# A nanobody on the helical face of PspE

A histidine stands out from a helix of the target, the thiosulfate sulfurtransferase PspE from Clostridiaceae, flanked by a glutamate and an arginine. A nanobody was modelled against this surface and varied through successive swaps, each design being compared with the incumbent, the best so far. Every structure here was predicted, and every verdict on binding came from scoring those models, with nothing measured.

Target: MGNIRKISGRELRKMLKDRFPPLLIDVRSRRDFRKGHIGGSKNIPIEKFKDTIKKIKPDLNSTIAVYCTCGIKSAEACHILKRMGFKKIYDLGGIDNWHYRLEH

Starting nanobody, numbered sequentially along the chain: QVQLVESGGGLVQAGGSLRLSCVVSGSIPSDYIMGWYRQAPGKQRELVAAINSKGITYYVDSVKGRFTISKDNAKKTVYLQMNSLKPEDTADYFCNLNPSSYNSEEVWGQGTQVTVSS

Backbone model:
């Protein structure tokens, strides 16, 4: 619980420009992802999230940031990551919190 | 300080209905998500349903069409109407308040037990 942090779009943008940016995950549908997403995002829909993360097995000390449409799915994704033992989890919440350019 | 108090759990036969209530004491933030989670013995806590401050809802597939989440802003209460209950719905049900603001912390209730017998 204490290792999930809510972040702003400004803070996320700063992290994405860092030399070692977070693993950025969009838990929306593929359709929503293709309509516009934050640059550098991987699309892992919430319905496949647990199984996909188990298969990928990122380092538990990796920084992971998650977002969705309105924050509900990203919050659930963060709970899943915490239960898996990830130490550095950031929740942007809804994509509306991102006020910069999107990619297609 | 914010506290959540759940009520409405109990023992019910399969096919029956229960209504869970979660009353918020203290100040509710203007932007938030509230939800119901459940935990069966030996299993991890999982999301059941959620509602945000704008009234947008989300349900996991196993409860769609059977469960309805709603809120009453005047009573500072979130409800989970559970219809067509099945034995696999047996669990401790927890209310959650997750403020959306930067550096905020989520709050959990202590839970209410739902037991569905066949």
């Amino acid at each position: 619980m204490g290792n999930i942090r809510k972040i702003s779009g400004r803070e996320l943008r700063k992290m994405l420009k860092d030399r070692f940016p977070p693993l950025l995950i969009d838990v929306r549908s593929r359709r929503d992802f293709r309509k516009g997403h934050i640059g550098g995002s991987k699309n892992i829909p919430i319905e496949k999230f647990k199984d996909t993360i188990k298969k990928i097995k990122p380092d538990l000390n990796s920084t992971i940031a998650v977002y969705c449409t309105c924050g509900i799915k990203s919050a659930e994704a963060c709970h899943i990551l915490k239960r898996m033992g990830f130490k550095k989890i950031y929740d942007l919440g809804g994509i509306d919190n991102w006020h910069y350019r999107l990619e297609h | 300080q914010v506290q959540l108090v759940e009520s409405g759990g109990g023992l019910v036969q399969a096919g029956g209905s229960l209504r869970l209530s979660c009353v918020v004491s203290g100040s509710i933030p203007s932007d938030y998500i509230m939800g119901w989670y459940r935990q069966a013995p030996g299993k991890q806590r999982e999301l059941v349903a959620a509602i945000n401050s704008k009234g947008i809802t989300y349900y996991v597939d196993s409860v769609k069409g059977r469960f309805t989440i709603s809120k009453d802003n005047a009573k500072k209460t979130v409800y989970l109407q559970m219809n067509s209950l099945k034995p696999e719905d047996t669990a401790d049900y927890f209310c959650n308040l997750n403020p959306s603001s930067y550096n905020s912390e989520e709050v959990w209730g202590q839970g209410t037990q739902v037991t569905v017998s066949s």

## The helix from I72 to H79

The first design combined I33L and E106Y. In the binder, I33 of CDR1 had rested on target G71 and I72, while E106 of CDR3 had lain against target H79 and hydrogen-bonded to it. Predicted binding was greatly reduced. No reliable pose emerged, so altered branching at 33 could not be separated from added bulk at 106.

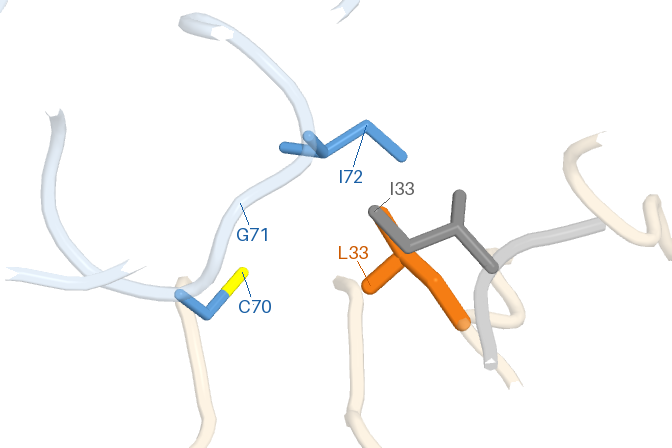
I33L near target C70, G71 and I72, with the old side chain gray, the new one orange and target residues blue. These views use one predicted model apiece and draw its polar contacts as dashes; some don't hold up in repeat predictions, and the text doesn't count them.

Next came T57E, N98L and E106D. T57 in CDR2 had no consistent partner, N98 in CDR3 hydrogen-bonded to target K6, and E106 held H79. The modelled interaction got much weaker, with no settled placement. Aspartate kept the charge of E106 but may have lacked its reach.

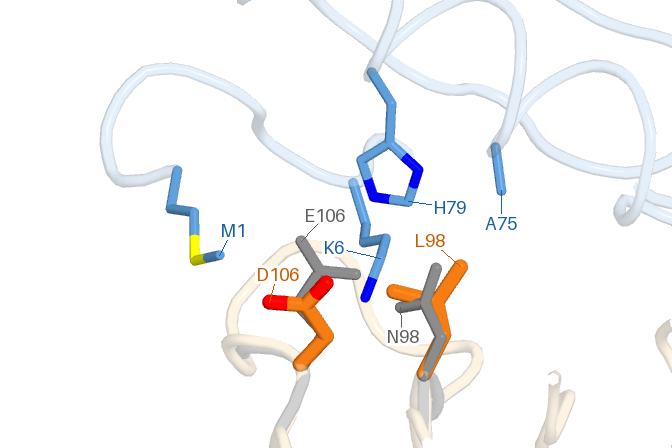
N98L and E106D laid onto the earlier pose, with target M1, K6, A75 and H79.

Y58M, P99E and E106T replaced a CDR2 ring lying on target I72 and K73, a proline whose backbone bonded to target K6, and the glutamate at H79. This design underperformed badly in silico and had no trustworthy pose. Disturbing separate anchors together was plausibly too much.

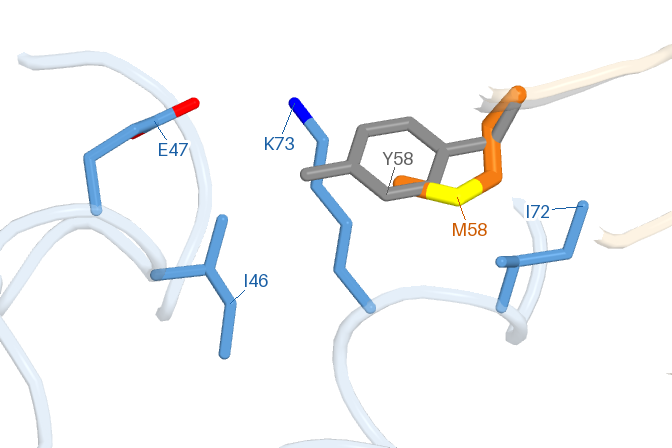
Y58M laid onto the earlier pose, with target I46, E47, I72 and K73.

I56N was then joined to T57E and N98L. I56 had only grazed target C70 and I72, T57 had no steady partner, and N98 bonded to K6. Computed binding went up, and this design became the incumbent. N56 settled against C70, E57 brushed I72, and L98 lay on H79, whose ring offered a reasonable surface for a nonpolar chain.

Elsewhere, binder Y37 traded its packing on H79 for a hydrogen bond to target E76, and binder N52 bonded to the C70 backbone and touched I72. I33 lost G71, and P99 lost its bond to K6. Since T57E and N98L had also appeared in the second design, the difference lay in adding I56N, keeping E106, or both.

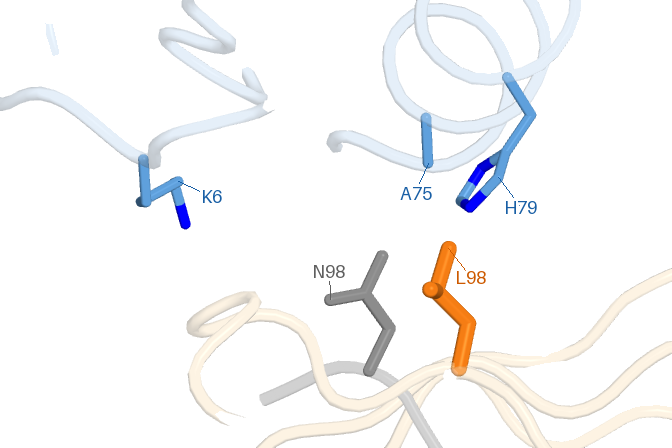
N98L with target K6, A75 and H79.

## The strands at K6 and D91

Y58L and Y102R replaced binder tyrosines at separate patches. Y58 covered target I72 and K73, while Y102 in CDR3 now lay over target I4, K6 and D91 and hydrogen-bonded to D91. The swaps were predicted to destabilize the complex severely, leaving no dependable pose. Arginine might have paired with D91, but it would also have brought positive charge near K6.

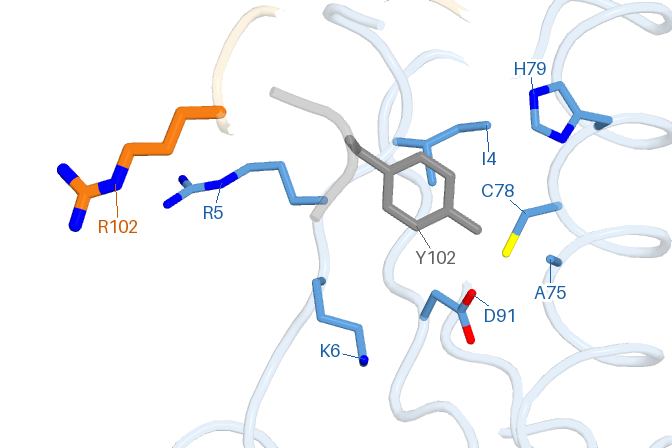
Y102R laid onto the earlier pose, with target I4, R5, K6, A75, C78, H79 and D91.

S100E and S101K put opposite charges on CDR3 serines that only skimmed target K6. Computed binding fell steeply, and the binder could not be placed with confidence. Such light contacts did not explain the loss, though the loop's shape may have suffered.

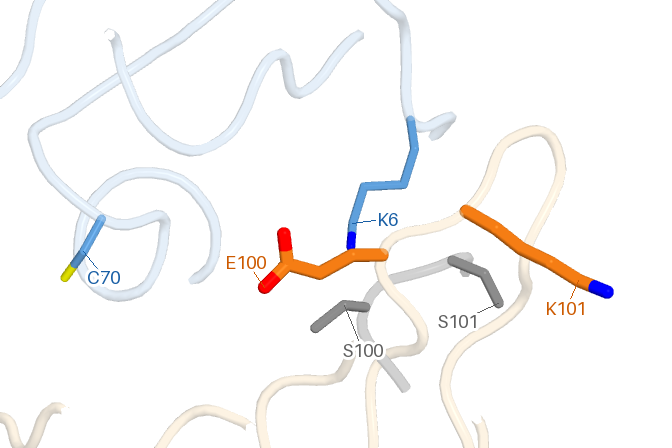
S100E and S101K with target K6 and C70.

Y58F and Y102H kept rings at both tyrosine sites, one on target I72 and K73, the other on I4, K6 and D91. The modelled interaction became far weaker, without a credible pose. Aromatic character alone was apparently insufficient at one site or both.

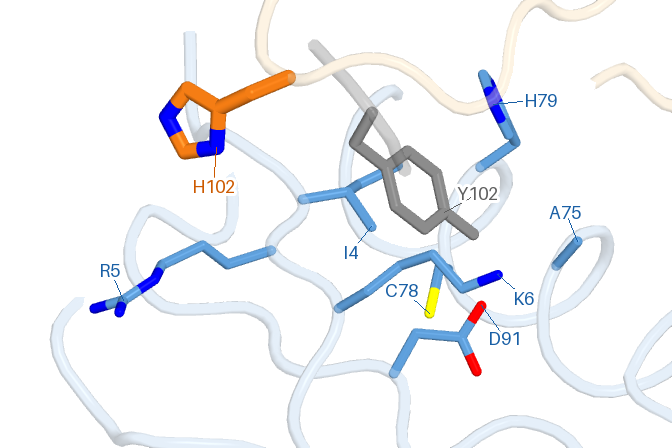
Y102H with target I4, R5, K6, A75, C78, H79 and D91.

S104A and E105D shortened CDR3 side chains near the target's amino terminus, where S104 now brushed M1 and E105 leaned on it. This design outperformed the incumbent in silico and replaced it. A104 had no lasting contact, while D105 hydrogen-bonded to the M1 backbone. The shorter acid may have suited that distance, although neither swap was tried alone.

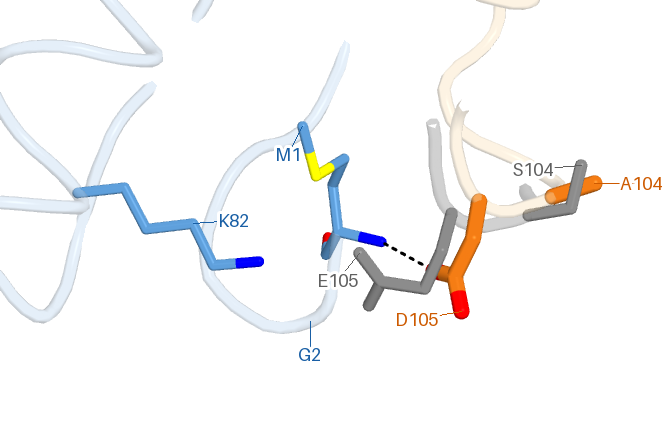
E105D and S104A with target M1, G2 and K82.

Y58N, L98V and Y102D shrank the residues covering target I72 and K73, target H79, and the patch of M1, I4, K6 and D91, respectively. Predicted binding dropped sharply, and no firm pose remained. Lost packing was a likely cause, perhaps compounded by an acid facing D91.

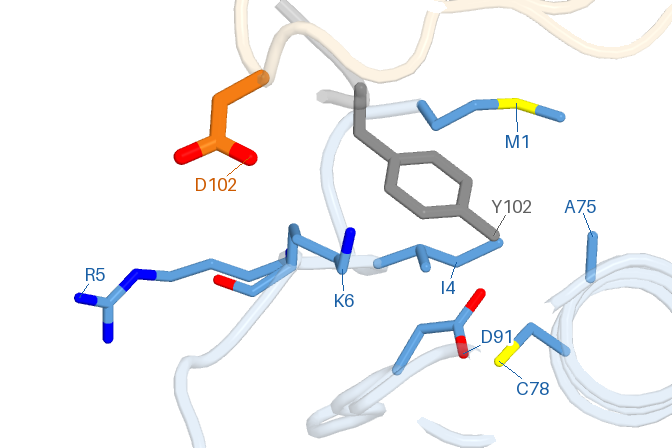
Y102D laid onto the earlier pose, with target M1, I4, R5, K6, A75, C78 and D91.

## The C70 loop and the surface under CDR3

In the design with N52D, L98E and S100Y, the outgoing N52 had bonded to the target C70 backbone and touched I72, L98 had rested on H79, and S100 had grazed K6. Computed binding went far down, with the pose unresolved. Aspartate could not donate a hydrogen bond as asparagine could, which was one possible cost among several.

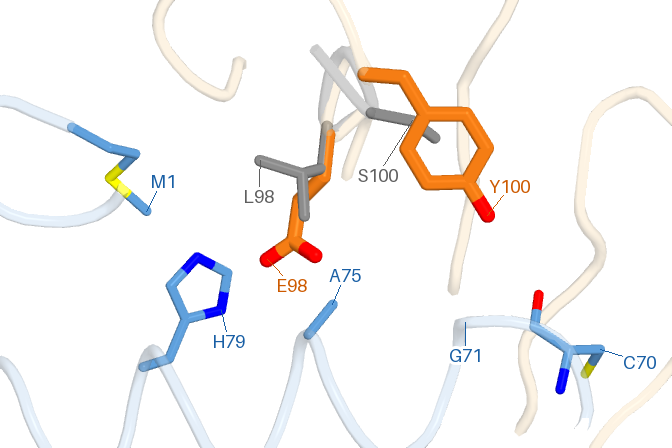
S100Y and L98E laid onto the earlier pose, with target M1, C70, G71, A75 and H79.

L98G and E106D removed the leucine side chain from target H79 and shortened a glutamate that by now leaned on M1. A large destabilization was predicted, and no convincing arrangement appeared. Glycine may have both left a gap and loosened CDR3.

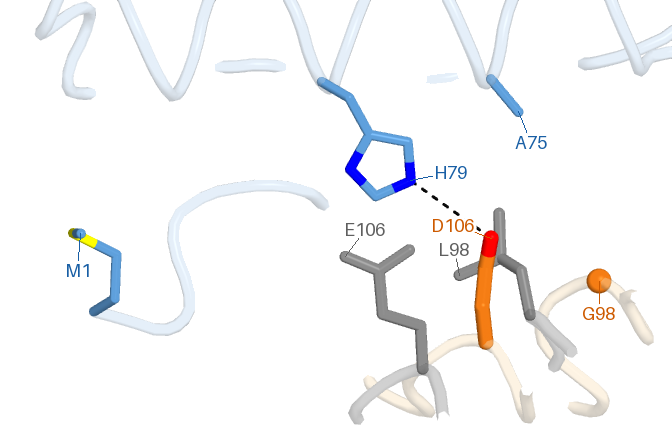
E106D and L98G with target M1, A75 and H79.

S101P and Y102W changed a serine at the edge of target K6 and the tyrosine on M1, I4, K6 and D91. The design underperformed by a wide margin in silico, its pose uncertain. Proline could have restricted the loop, while tryptophan was bulkier and lacked the hydroxyl.

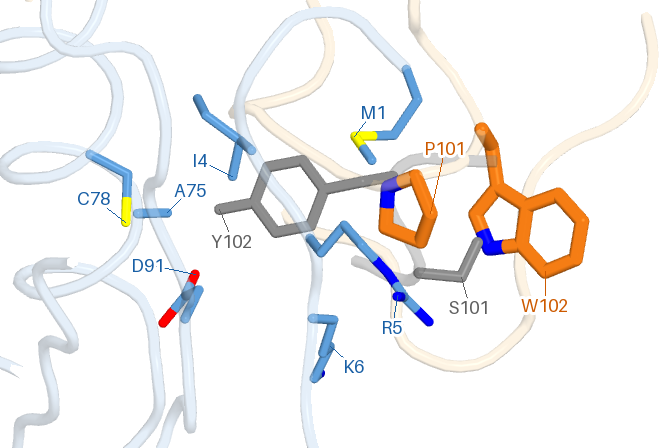
Y102W and S101P with target M1, I4, R5, K6, A75, C78 and D91.

S100H and Y102N altered the same stretch, where S100 had skimmed target K6 and Y102 had bonded to D91. The modelled interaction got much weaker, this time in a shifted pose. H100 lay on target K6 and L92 and bonded to the I7 and L92 backbones, while N102 touched K6 and bonded to its backbone.

Binder I33 gained target C70 and G71, and N52 bonded to target D96. However, N52 and Y58 left I72, and N56 left C70. The new hydrogen bonds seemingly did not repay the lost packing.

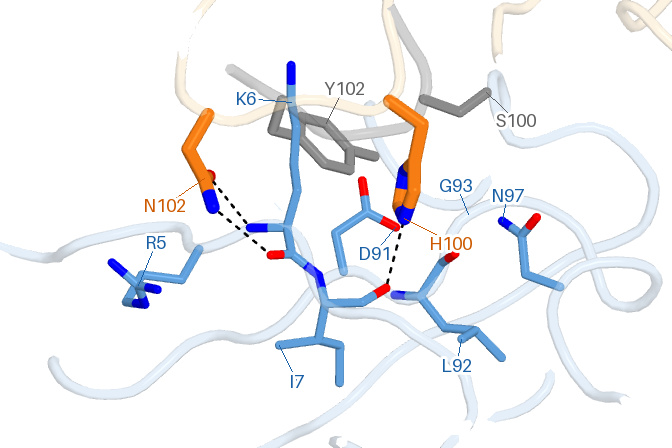
Y102N and S100H, the old binder laid onto the new pose, with target R5, K6, I7, D91, L92, G93 and N97.

S101Q and E106T replaced the serine grazing target K6 and the glutamate on M1. Predicted binding was heavily reduced, with no reliable docking. Those modest contacts offered little explanation, although threonine again shortened position 106.

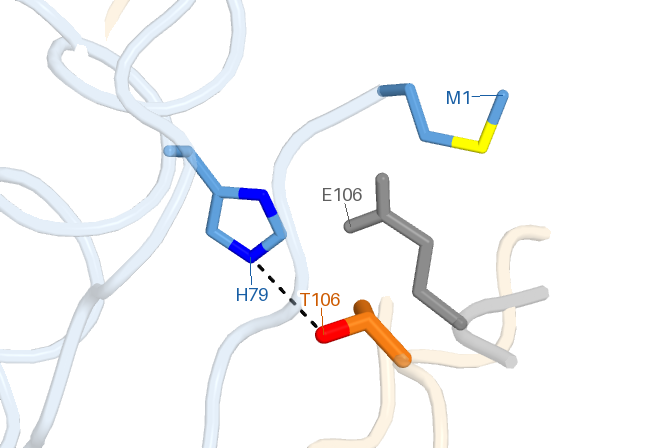
E106T with target M1 and H79.

S100N and Y102F enlarged the serine beside target K6 and removed the hydroxyl from the ring over I4, K6 and D91. Computed binding plunged, and the pose was undefined. Losing the bond to D91 was a plausible cause, but N100 may have contributed.

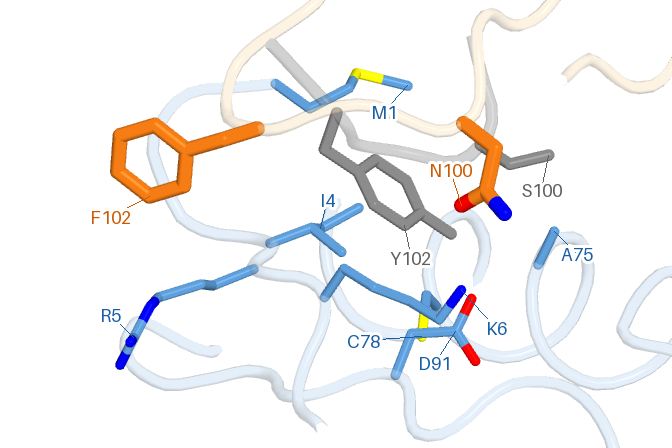
Y102F and S100N laid onto the earlier pose, with target M1, I4, R5, K6, A75, C78 and D91.

N52F and Y102E replaced the residues hydrogen-bonded to the target C70 backbone and to D91. The pair was predicted to destabilize the complex greatly, and no secure placement was found. Neither new side chain was a ready donor, and glutamate risked repelling D91.

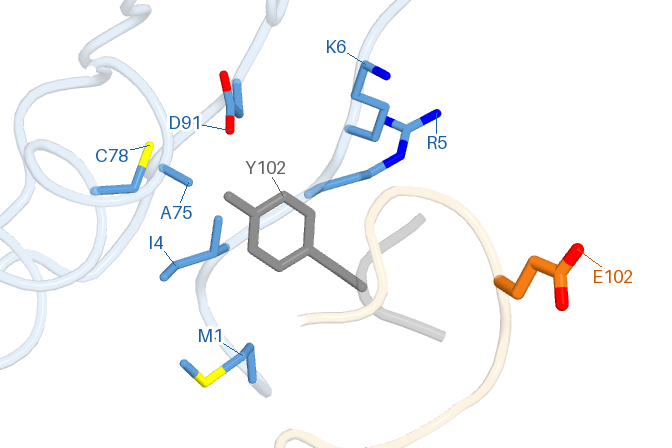
Y102E laid onto the earlier pose, with target M1, I4, R5, K6, A75, C78 and D91.

## The helical face around A75

S101N and E106R were applied to the serine brushing target K6 and the glutamate resting on M1. The modelled interaction got stronger, making this the incumbent. N101 still only brushed K6, but R106 lay along H79 and hydrogen-bonded to the target A75 backbone. Binder Y37 now pressed on E76 and H79, while L98 left H79.

Arginine offered a long, flexible stem and a donor tip, a combination missing from the tyrosine, aspartate and threonine tried there. That suggested a role for R106, though its effect was not separated from that of N101.

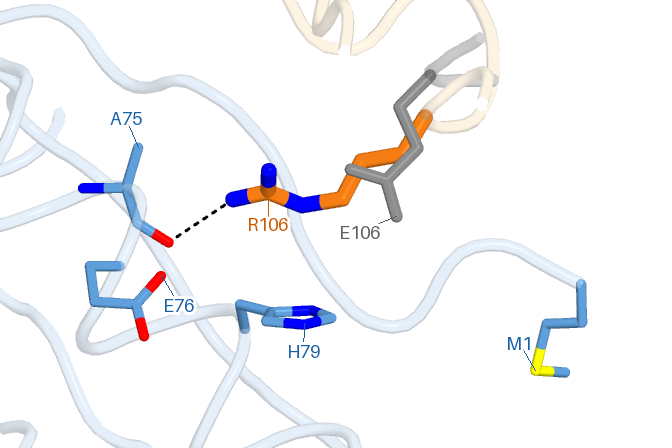
E106R with target M1, A75, E76 and H79.

A50W and S100E enlarged a CDR2 alanine just within reach of target I72 and the serine near K6. Predicted binding was far lower, with no assured pose. Tryptophan may have crowded the helix, but S100E had also been part of an earlier large loss.

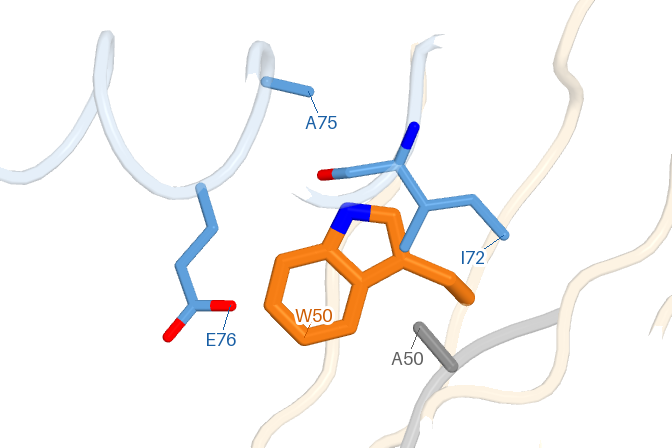
A50W with target I72, A75 and E76.

## The interface as a whole

The best design carried I56N, T57E, N98L, S101N, S104A, E105D and E106R. It far outperformed the starting nanobody in silico, and its interface was predicted with confidence.

Final nanobody: QVQLVESGGGLVQAGGSLRLSCVVSGSIPSDYIMGWYRQAPGKQRELVAAINSKGNEYYVDSVKGRFTISKDNAKKTVYLQMNSLKPEDTADYFCNLLPSNYNADRVWGQGTQVTVSS

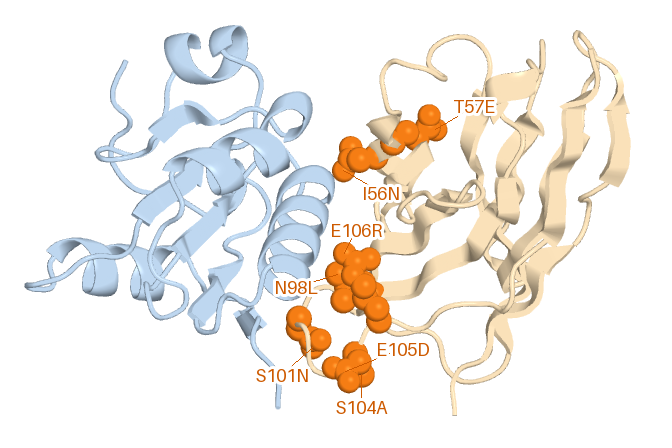
The whole final complex, with the target pale blue, the binder pale orange and side chains that differ from the start as orange spheres.

The predictions favored covering target I72 with binder I33, N52 and Y58, with small amides at 52 and 56 beside C70. Y58 also reached target I46 and K73 and hydrogen-bonded to E47. Along the helix, they favored a long donor at 106 for A75 and H79, supported by framework Y37 and L47 on E76. Framework Q44 and the R45 backbone bonded to target K50 and R83. On the strands, they favored tyrosine at 102, its ring on I4 and K6 and its hydroxyl suited to D91.

Binder D61 remained near the like-charged target E47, a possible liability that went untested. Because swaps always came in groups, the warnings applied to combinations. The predictions disfavored designs that replaced Y58, Y102 or N52, enlarged S100, shortened position 106, or put a smaller or acidic residue in place of L98.